Engineer: The target is a polyketide cyclase/dehydrase from Alteromonadaceae.

Target sequence: MNALSAGLVPAMVISLSAHAEVKGIGEYGFIIENRVQVATSPEVSWSALVNDVGKWWPGDHSWFGKAENFSIAASAGGCFCEISGENQVQHMQVEVVQPPGLLRMTGGLGPLQSMGLYGALDWKLSGTDTGTEIVLTYKVHGFNPEGFKELAPIVDHVQGLQLGGLKDYLSADGPTK

Starting antibody Fv, numbered sequentially along each chain: VH: EVKLLESGPGLVAPSESLSITCTISGFSSTDGDVSWIRQPPGKGLEWLGVIKEFGGTYFNSLFKSRLSITRDNSKSQVFLEMDSLQTDDTAMYYCAKSLLSPIIGYWGQGTSVTVSS VL: EIVMTQSPKFMSTSIGDRVNITCKATQNVEKWLTWYQQKPGQSPQALIFLAKYRATGVPARFTGSGSGTDFTLTINNVKSEDLADYFCLQESKYPLTFGSGTKLEIK

Co-folded model of the target and the binder:
Amino acid sequence: MNALSAGLVPAMVISLSAHAEVKGIGEYGFIIENRVQVATSPEVSWSALVNDVGKWWPGDHSWFGKAENFSIAASAGGCFCEISGENQVQHMQVEVVQPPGLLRMTGGLGPLQSMGLYGALDWKLSGTDTGTEIVLTYKVHGFNPEGFKELAPIVDHVQGLQLGGLKDYLSADGPTK
Amino acid sequence: EVKLLESGPGLVAPSESLSITCTISGFSSTDGDVSWIRQPPGKGLEWLGVIKEFGGTYFNSLFKSRLSITRDNSKSQVFLEMDSLQTDDTAMYYCAKSLLSPIIGYWGQGTSVTVSS
Amino acid sequence: EIVMTQSPKFMSTSIGDRVNITCKATQNVEKWLTWYQQKPGQSPQALIFLAKYRATGVPARFTGSGSGTDFTLTINNVKSEDLADYFCLQESKYPLTFGSGTKLEIK
Repeated sequence: MNALSAGLVPAMVISLSAHAEVKGIGEYGFIIENRVQVATSPEVSWSALVNDVGKWWPGDHSWFGKAENFSIAASAGGCFCEISGENQVQHMQVEVVQPPGLLRMTGGLGPLQSMGLYGALDWKLSGTDTGTEIVLTYKVHGFNPEGFKELAPIVDHVQGLQLGGLKDYLSADGPTK
Repeated sequence: EVKLLESGPGLVAPSESLSITCTISGFSSTDGDVSWIRQPPGKGLEWLGVIKEFGGTYFNSLFKSRLSITRDNSKSQVFLEMDSLQTDDTAMYYCAKSLLSPIIGYWGQGTSVTVSS
Repeated sequence: EIVMTQSPKFMSTSIGDRVNITCKATQNVEKWLTWYQQKPGQSPQALIFLAKYRATGVPARFTGSGSGTDFTLTINNVKSEDLADYFCLQESKYPLTFGSGTKLEIK
């Protein structure tokens, strides 16, 4: 009888941001992982990570209110610091620098510091056919009387925001190529 | 167990100022963010603002010119100041502490504030 | 500012039923959404955070789903103690904003 339907242009699917995953939760800690794909080379991505943190860190996830207060001294023993006037915090200490592929820092990032929690945070950059895969892994340990069941997924998603900030920076008017 | 207790004036005359103290006890009473939220009688929840662990603040734009939030970690206290109250500022006022920033997880019992002459 | 539209405003249900409450955001809030329960005469208490994780002590019959702009709180096997107001809160961007609330009544 009747009724023809014209074929339609498929809807454009917007890519999801960082893939966040709680890898494990134990009595004395947790492991989380966040990953993104970016179109920039490992070298450009590395430079943005270590030199431009003040331009991509989420400003409302800072102690002193401004992303520009953040810096990374990318050398063994260096500081991942936030400084505003006399007020200073070392968020993490840099332990391993292997450009352009590995930055390892240790400490309790953000609110984890005052909770007495500590861990190793790895930024791993790997070349791909289309750019770079960036994998952020945090292995956290310590004592929390309320456990880690609620804490781990929150930390995982906050790290996704931080990694997403870097991804967005690299996708827009980011560093010079 | 984290507990929060609000203490306020109860009754405030129109055009006057409101001061509410949030006292926090339990493990980790001095860390985390503290938000202020209000609930007018029979109505929904209205977020007023937050003070972050180390003193940064953010406010609801509707109230920003009238609000001040401060904290004294030596006493485990957070303070809400609100100026120029009118009758539509009558509400239950809550302080609430983050589970982990920015997620609000622990609520006080609230304190009732009535703005009336 | 991100507006959270919550529905329904009122719901009357029977013990044992399944209830869905929705929140829609005017902007992408990713997974930064928390559900609160406020029983009569009480302050709110967290039920579900990050759209899907139950807070400590919350029964498994409460589940959360969604991401981006569309979120659902599901209450399976409703019990008499579930009589309450329910609110969502987006925590993606300051200012934080609540949904308008859903009053759940039990027949």

Analyst: Every structure here, and every gain, loss or lack of change, is computed rather than measured.

Engineer: What happens with heavy-chain Y58V + light-chain L50E?

Analyst: A large predicted loss, so the starting design remains the template. Heavy-chain Tyr58 in CDR-H2 only grazes target Gly59 and Asp60, while light-chain Leu50 in CDR-L2 rests on target Pro153, Ile154 and His157. The variant has no reliable docked position. A charge against that largely nonpolar patch may be costly, but the swaps cannot be separated.

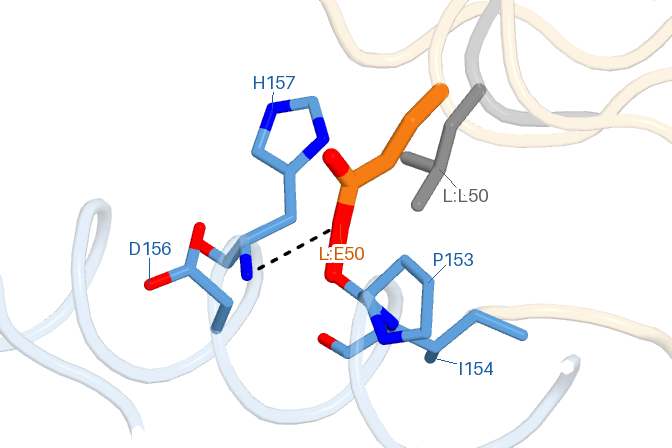
Light-chain L50E near target Pro153, Ile154 and His157, with the old side chain gray, the new one orange and target residues blue. The close-ups each come from a single predicted structure, whose polar contacts are dashed; a bond that most other predictions lack is treated as absent in the text.

Engineer: What about heavy-chain L100Y + light-chain E30D?

Analyst: The modelled interface improves, and this becomes the template. In CDR-H3, Leu100 lies against target Pro111, Leu112's neighbour, and against Leu151, Ile154 and Val155. Tyrosine keeps those contacts and adds Leu112 and Val158, plausibly filling the hydrophobic site better. In CDR-L1, Glu30 hardly meets the target, whereas the shorter Asp30 hydrogen-bonds to target His157. Either swap could be responsible.

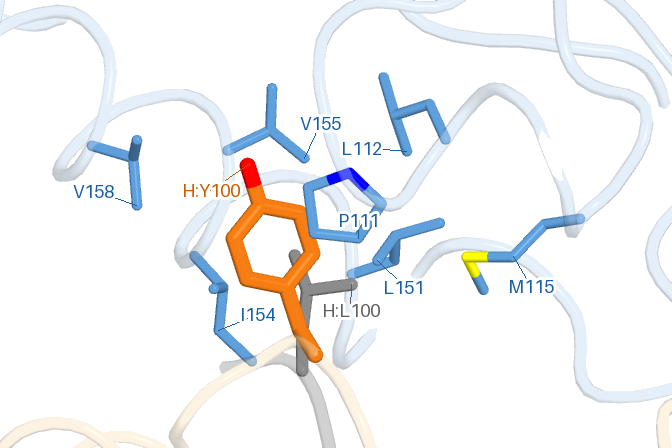
Heavy-chain L100Y among target Pro111, Leu112, Leu151, Ile154, Val155 and Val158.

Engineer: And heavy-chain I103V + light-chain W32L?

Analyst: Predicted binding is essentially unchanged, so the template stays. Valine in CDR-H3 touches target Ile154 just as isoleucine does. In CDR-L1, Trp32 covers target His157, Val158 and Leu161, but leucine keeps only His157. A new salt bridge from light-chain Lys93 to target Asp60 may help compensate.

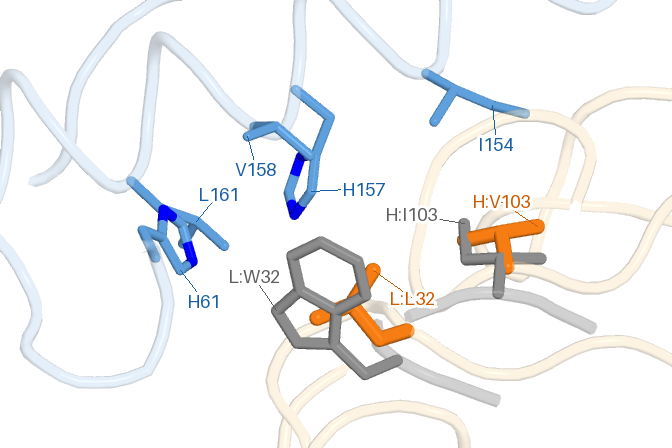
Light-chain W32L and heavy-chain I103V with target Ile154, His157, Val158 and Leu161.

Engineer: How does heavy-chain Y100L + light-chain W32L fare?

Analyst: It is predicted to bind more weakly and is dropped. Heavy-chain residue 100 loses target Leu112, and light-chain residue 32 loses target Val158. Replacing both aromatic rings with smaller side chains probably leaves this hydrophobic surface less well covered.

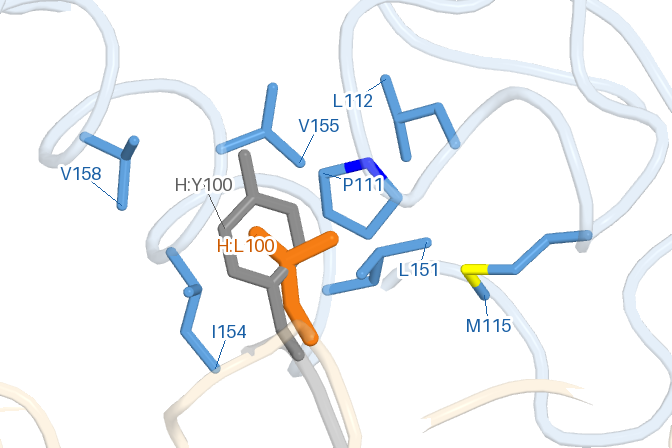
Heavy-chain Y100L among target Pro111, Leu112, Leu151, Ile154, Val155 and Val158.

Engineer: What does heavy-chain F54Y + S101G do?

Analyst: It makes little predicted difference, and the template holds. Either ring at CDR-H2 position 54 sits against target Trp63. In CDR-H3, Ser101 skims target Pro111, and glycine skims Val158 instead. The antibody shifts, gaining hydrogen bonds to the backbone of target Asp60 and Leu109 but losing the one between light-chain Asp30 and target His157, perhaps an even trade.

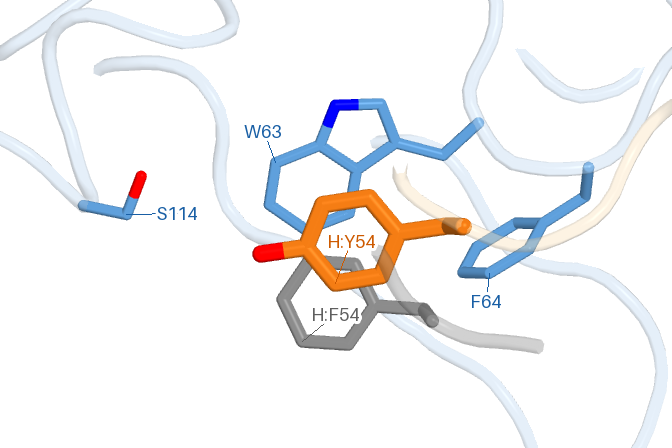
Heavy-chain F54Y beside target Trp63, Phe64 and Ser114.

Engineer: What about light-chain W32L + Y53E?

Analyst: The pair is predicted to impair binding and is set aside. Leu32 again lacks tryptophan's contact with target Val158. In CDR-L2, Tyr53 leans on target Pro153, while glutamate finds no lasting partner. Both swaps give up nonpolar packing, which new hydrogen bonds elsewhere apparently fail to offset.

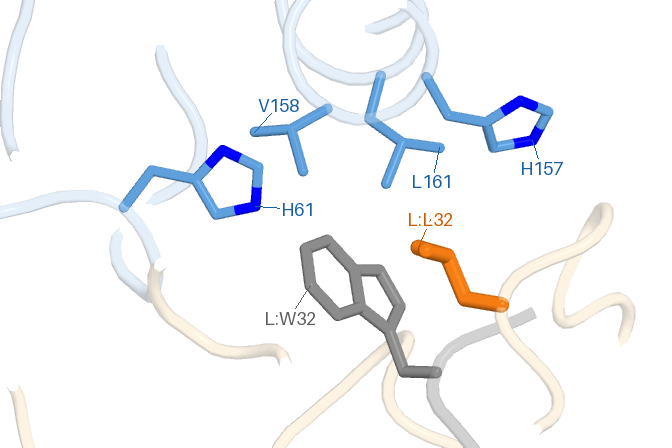
Light-chain W32L near target His157, Val158 and Leu161.

Engineer: And heavy-chain Y100R + P102L, both in CDR-H3?

Analyst: The modelled interface deteriorates, so we keep the template. Arginine gives up tyrosine's hydrophobic contacts, instead hydrogen-bonding to target Ser114 and touching Met115. Leu102 reaches target Ile154, where proline has no stable contact, and the antibody shifts. A charged side chain probably suits tyrosine's site poorly, though removing proline could also loosen the loop.

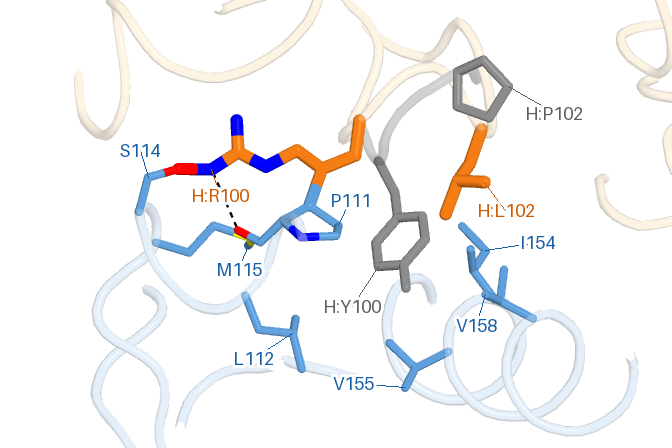
Heavy-chain Y100R + P102L with target Pro111, Leu112, Ser114, Met115 and Ile154.

Engineer: What does light-chain Y53T do alone?

Analyst: It gives a predicted gain and becomes the template. Threonine meets target Pro153 just as tyrosine does, so a ring seems unnecessary here. Unlike the earlier glutamate, it is compact, uncharged and preserves that packing. No new contact explains the gain.

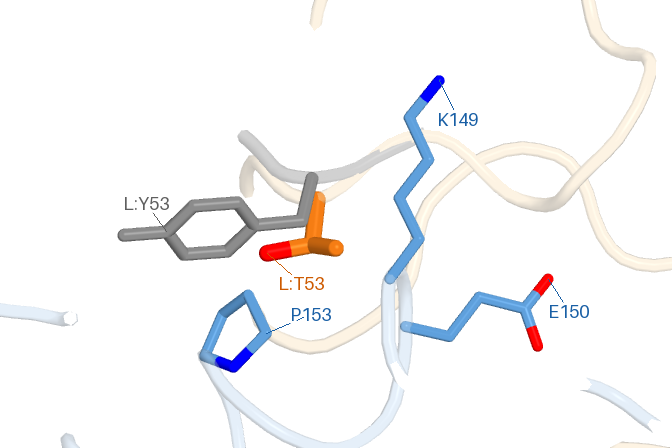
Light-chain Y53T near target Lys149, Glu150 and Pro153.

Engineer: How about heavy-chain S101E?

Analyst: Predicted binding is weaker, and serine stays. Both side chains only brush target Pro111, so the contacts give no clear cause. Glutamate may be harder to accommodate than serine or glycine, with a charge that is costly to shield from water.

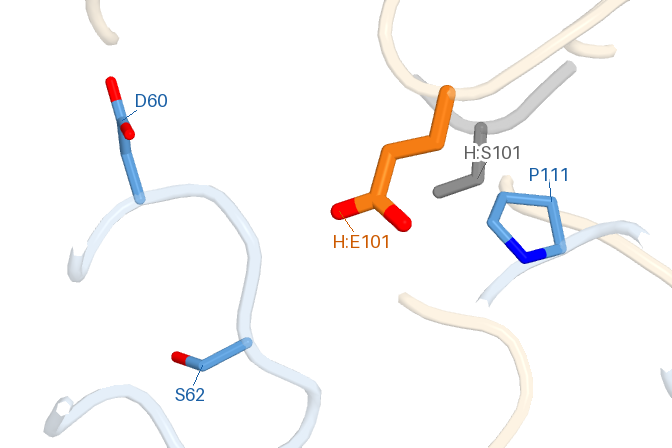
Heavy-chain S101E near target Asp60, Ser62 and Pro111.

Engineer: And heavy-chain S101E + light-chain W32L?

Analyst: This variant is predicted to bind far more weakly and is discarded. The antibody shifts, and Glu101 now presses against target Pro111. Leu32 touches target His157 and Leu161, whereas this template's tryptophan touches Val158 and Leu161. The drop exceeds that for S101E alone, suggesting that losing the ring adds a cost here.

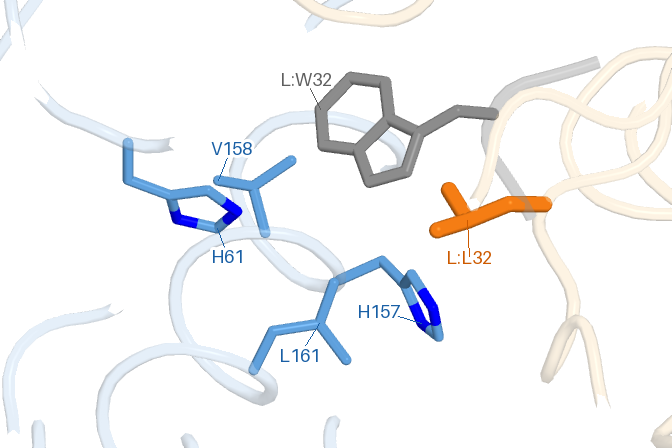
Light-chain W32L with target His61, His157, Val158 and Leu161.

Engineer: What happens with light-chain E91T in CDR-L3?

Analyst: Predicted binding is much weaker, so glutamate is retained. Neither residue has a persistent target contact, leaving the result unexplained by the interface. Glu91 might support the shape of neighbouring loops, but that is conjecture.

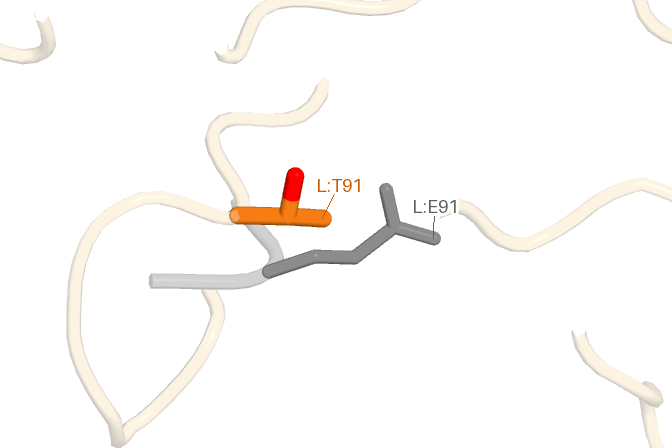
Light-chain E91T, with no target residue close enough to draw.

Engineer: And heavy-chain D31N in CDR-H1?

Analyst: The predicted effect is neutral, leaving the template as it is. Aspartate only grazes target Ser114 and Met115. Asparagine, whose amide can donate a hydrogen bond, settles against Ser114 and bonds to its backbone. That bond may merely replace one with water.

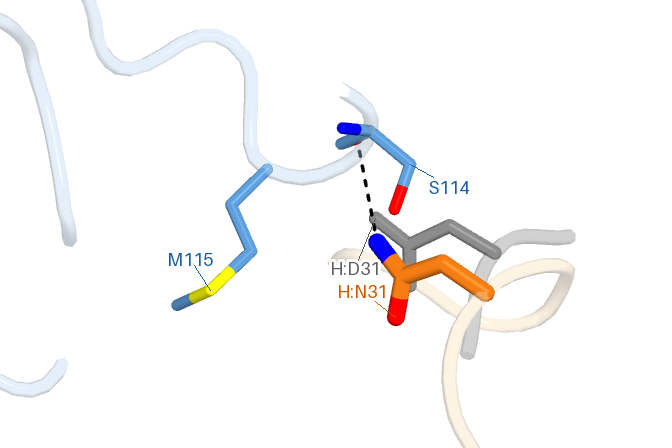
Heavy-chain D31N beside target Ser114 and Met115.

Engineer: What about heavy-chain S29N + light-chain A55Y?

Analyst: The pair is predicted to improve binding and becomes the template. Position 29 in CDR-H1 has no regular target contact either way. In CDR-L2, Ala55 scarcely reaches target Glu150, while tyrosine lies against it. Light-chain Trp32 and Phe49 also gain target Ile154, and Phe49 gains Pro153, although heavy-chain Ile103 loses Ile154. Closer light-chain packing is a plausible cause, but neither swap is tested alone.

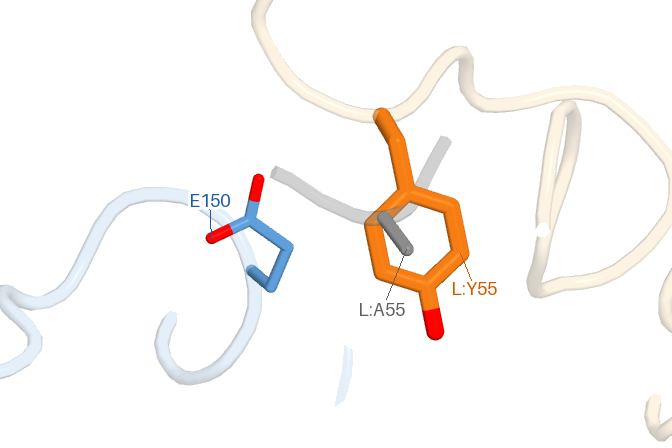
Light-chain A55Y beside target Glu150.

Engineer: How does heavy-chain S98A + S101E fare?

Analyst: It brings a predicted loss and is not kept. Position 98 in CDR-H3 makes no sustained target contact as serine or alanine. Ser101 now rests on target Pro111, which glutamate only skims, and light-chain Trp32 loses target Ile154. This fits the earlier glutamate results, though alanine may contribute.

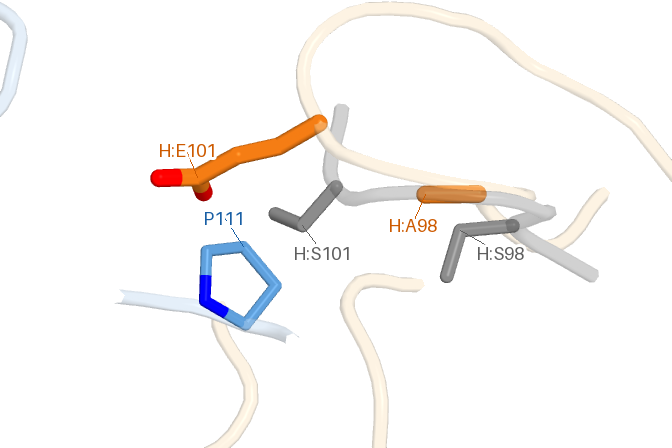
Heavy-chain S101E + S98A near target Pro111.

Engineer: And heavy-chain Y58H?

Analyst: Predicted binding stays about the same, and tyrosine remains. Neither ring holds a target contact here, which probably explains the tolerance.

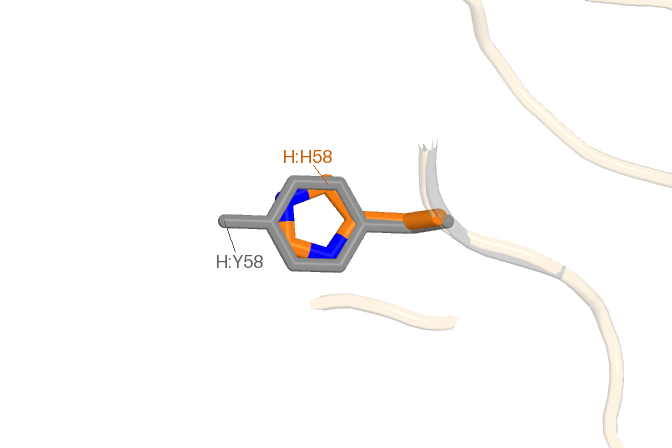
Heavy-chain Y58H, with no target residue close enough to draw.

Engineer: Which design comes out best overall?

Analyst: The template carrying heavy-chain S29N + L100Y and light-chain E30D + Y53T + A55Y. It is predicted to bind far more tightly than the starting design, with a confidently modelled interface.

Final sequence: VH: EVKLLESGPGLVAPSESLSITCTISGFSNTDGDVSWIRQPPGKGLEWLGVIKEFGGTYFNSLFKSRLSITRDNSKSQVFLEMDSLQTDDTAMYYCAKSLYSPIIGYWGQGTSVTVSS VL: EIVMTQSPKFMSTSIGDRVNITCKATQNVDKWLTWYQQKPGQSPQALIFLAKTRYTGVPARFTGSGSGTDFTLTINNVKSEDLADYFCLQESKYPLTFGSGTKLEIK

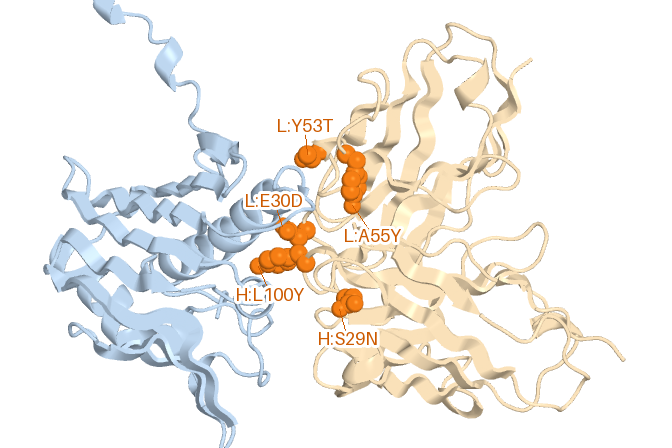
The whole final complex, with the target pale blue, the antibody pale orange and side chains that differ from the start as orange spheres.

Engineer: What does this target want from a binder?

Analyst: The predictions favor broad nonpolar coverage of its helical surface. Heavy-chain Tyr100 supplies a large ring against target Pro111, Leu112, Leu151, Ile154, Val155 and Val158. Light-chain Trp32, Phe49 and Leu50 extend that coverage across target Pro153, Ile154, His157 and Leu161. On the light chain, the favored design also has compact threonine at 53 and tyrosine at 55, while an aromatic ring at heavy-chain 54 meets target Trp63.

Polar partners complete the modelled interface: light-chain Asp30 with target His157, light-chain Thr56 with target Glu150, and heavy-chain Glu53 with target Ser114.

The predictions favor keeping heavy-chain 101 small and uncharged, and retaining light-chain Glu91 despite its lack of a steady target contact. They argue most clearly against glutamate at heavy-chain 101 and threonine at light-chain 91. On the evidence of paired swaps only, they also discourage arginine at heavy-chain 100, glutamate at light-chain 50 or 53, and shrinking light-chain Trp32 to leucine, although one such pairing is tolerated.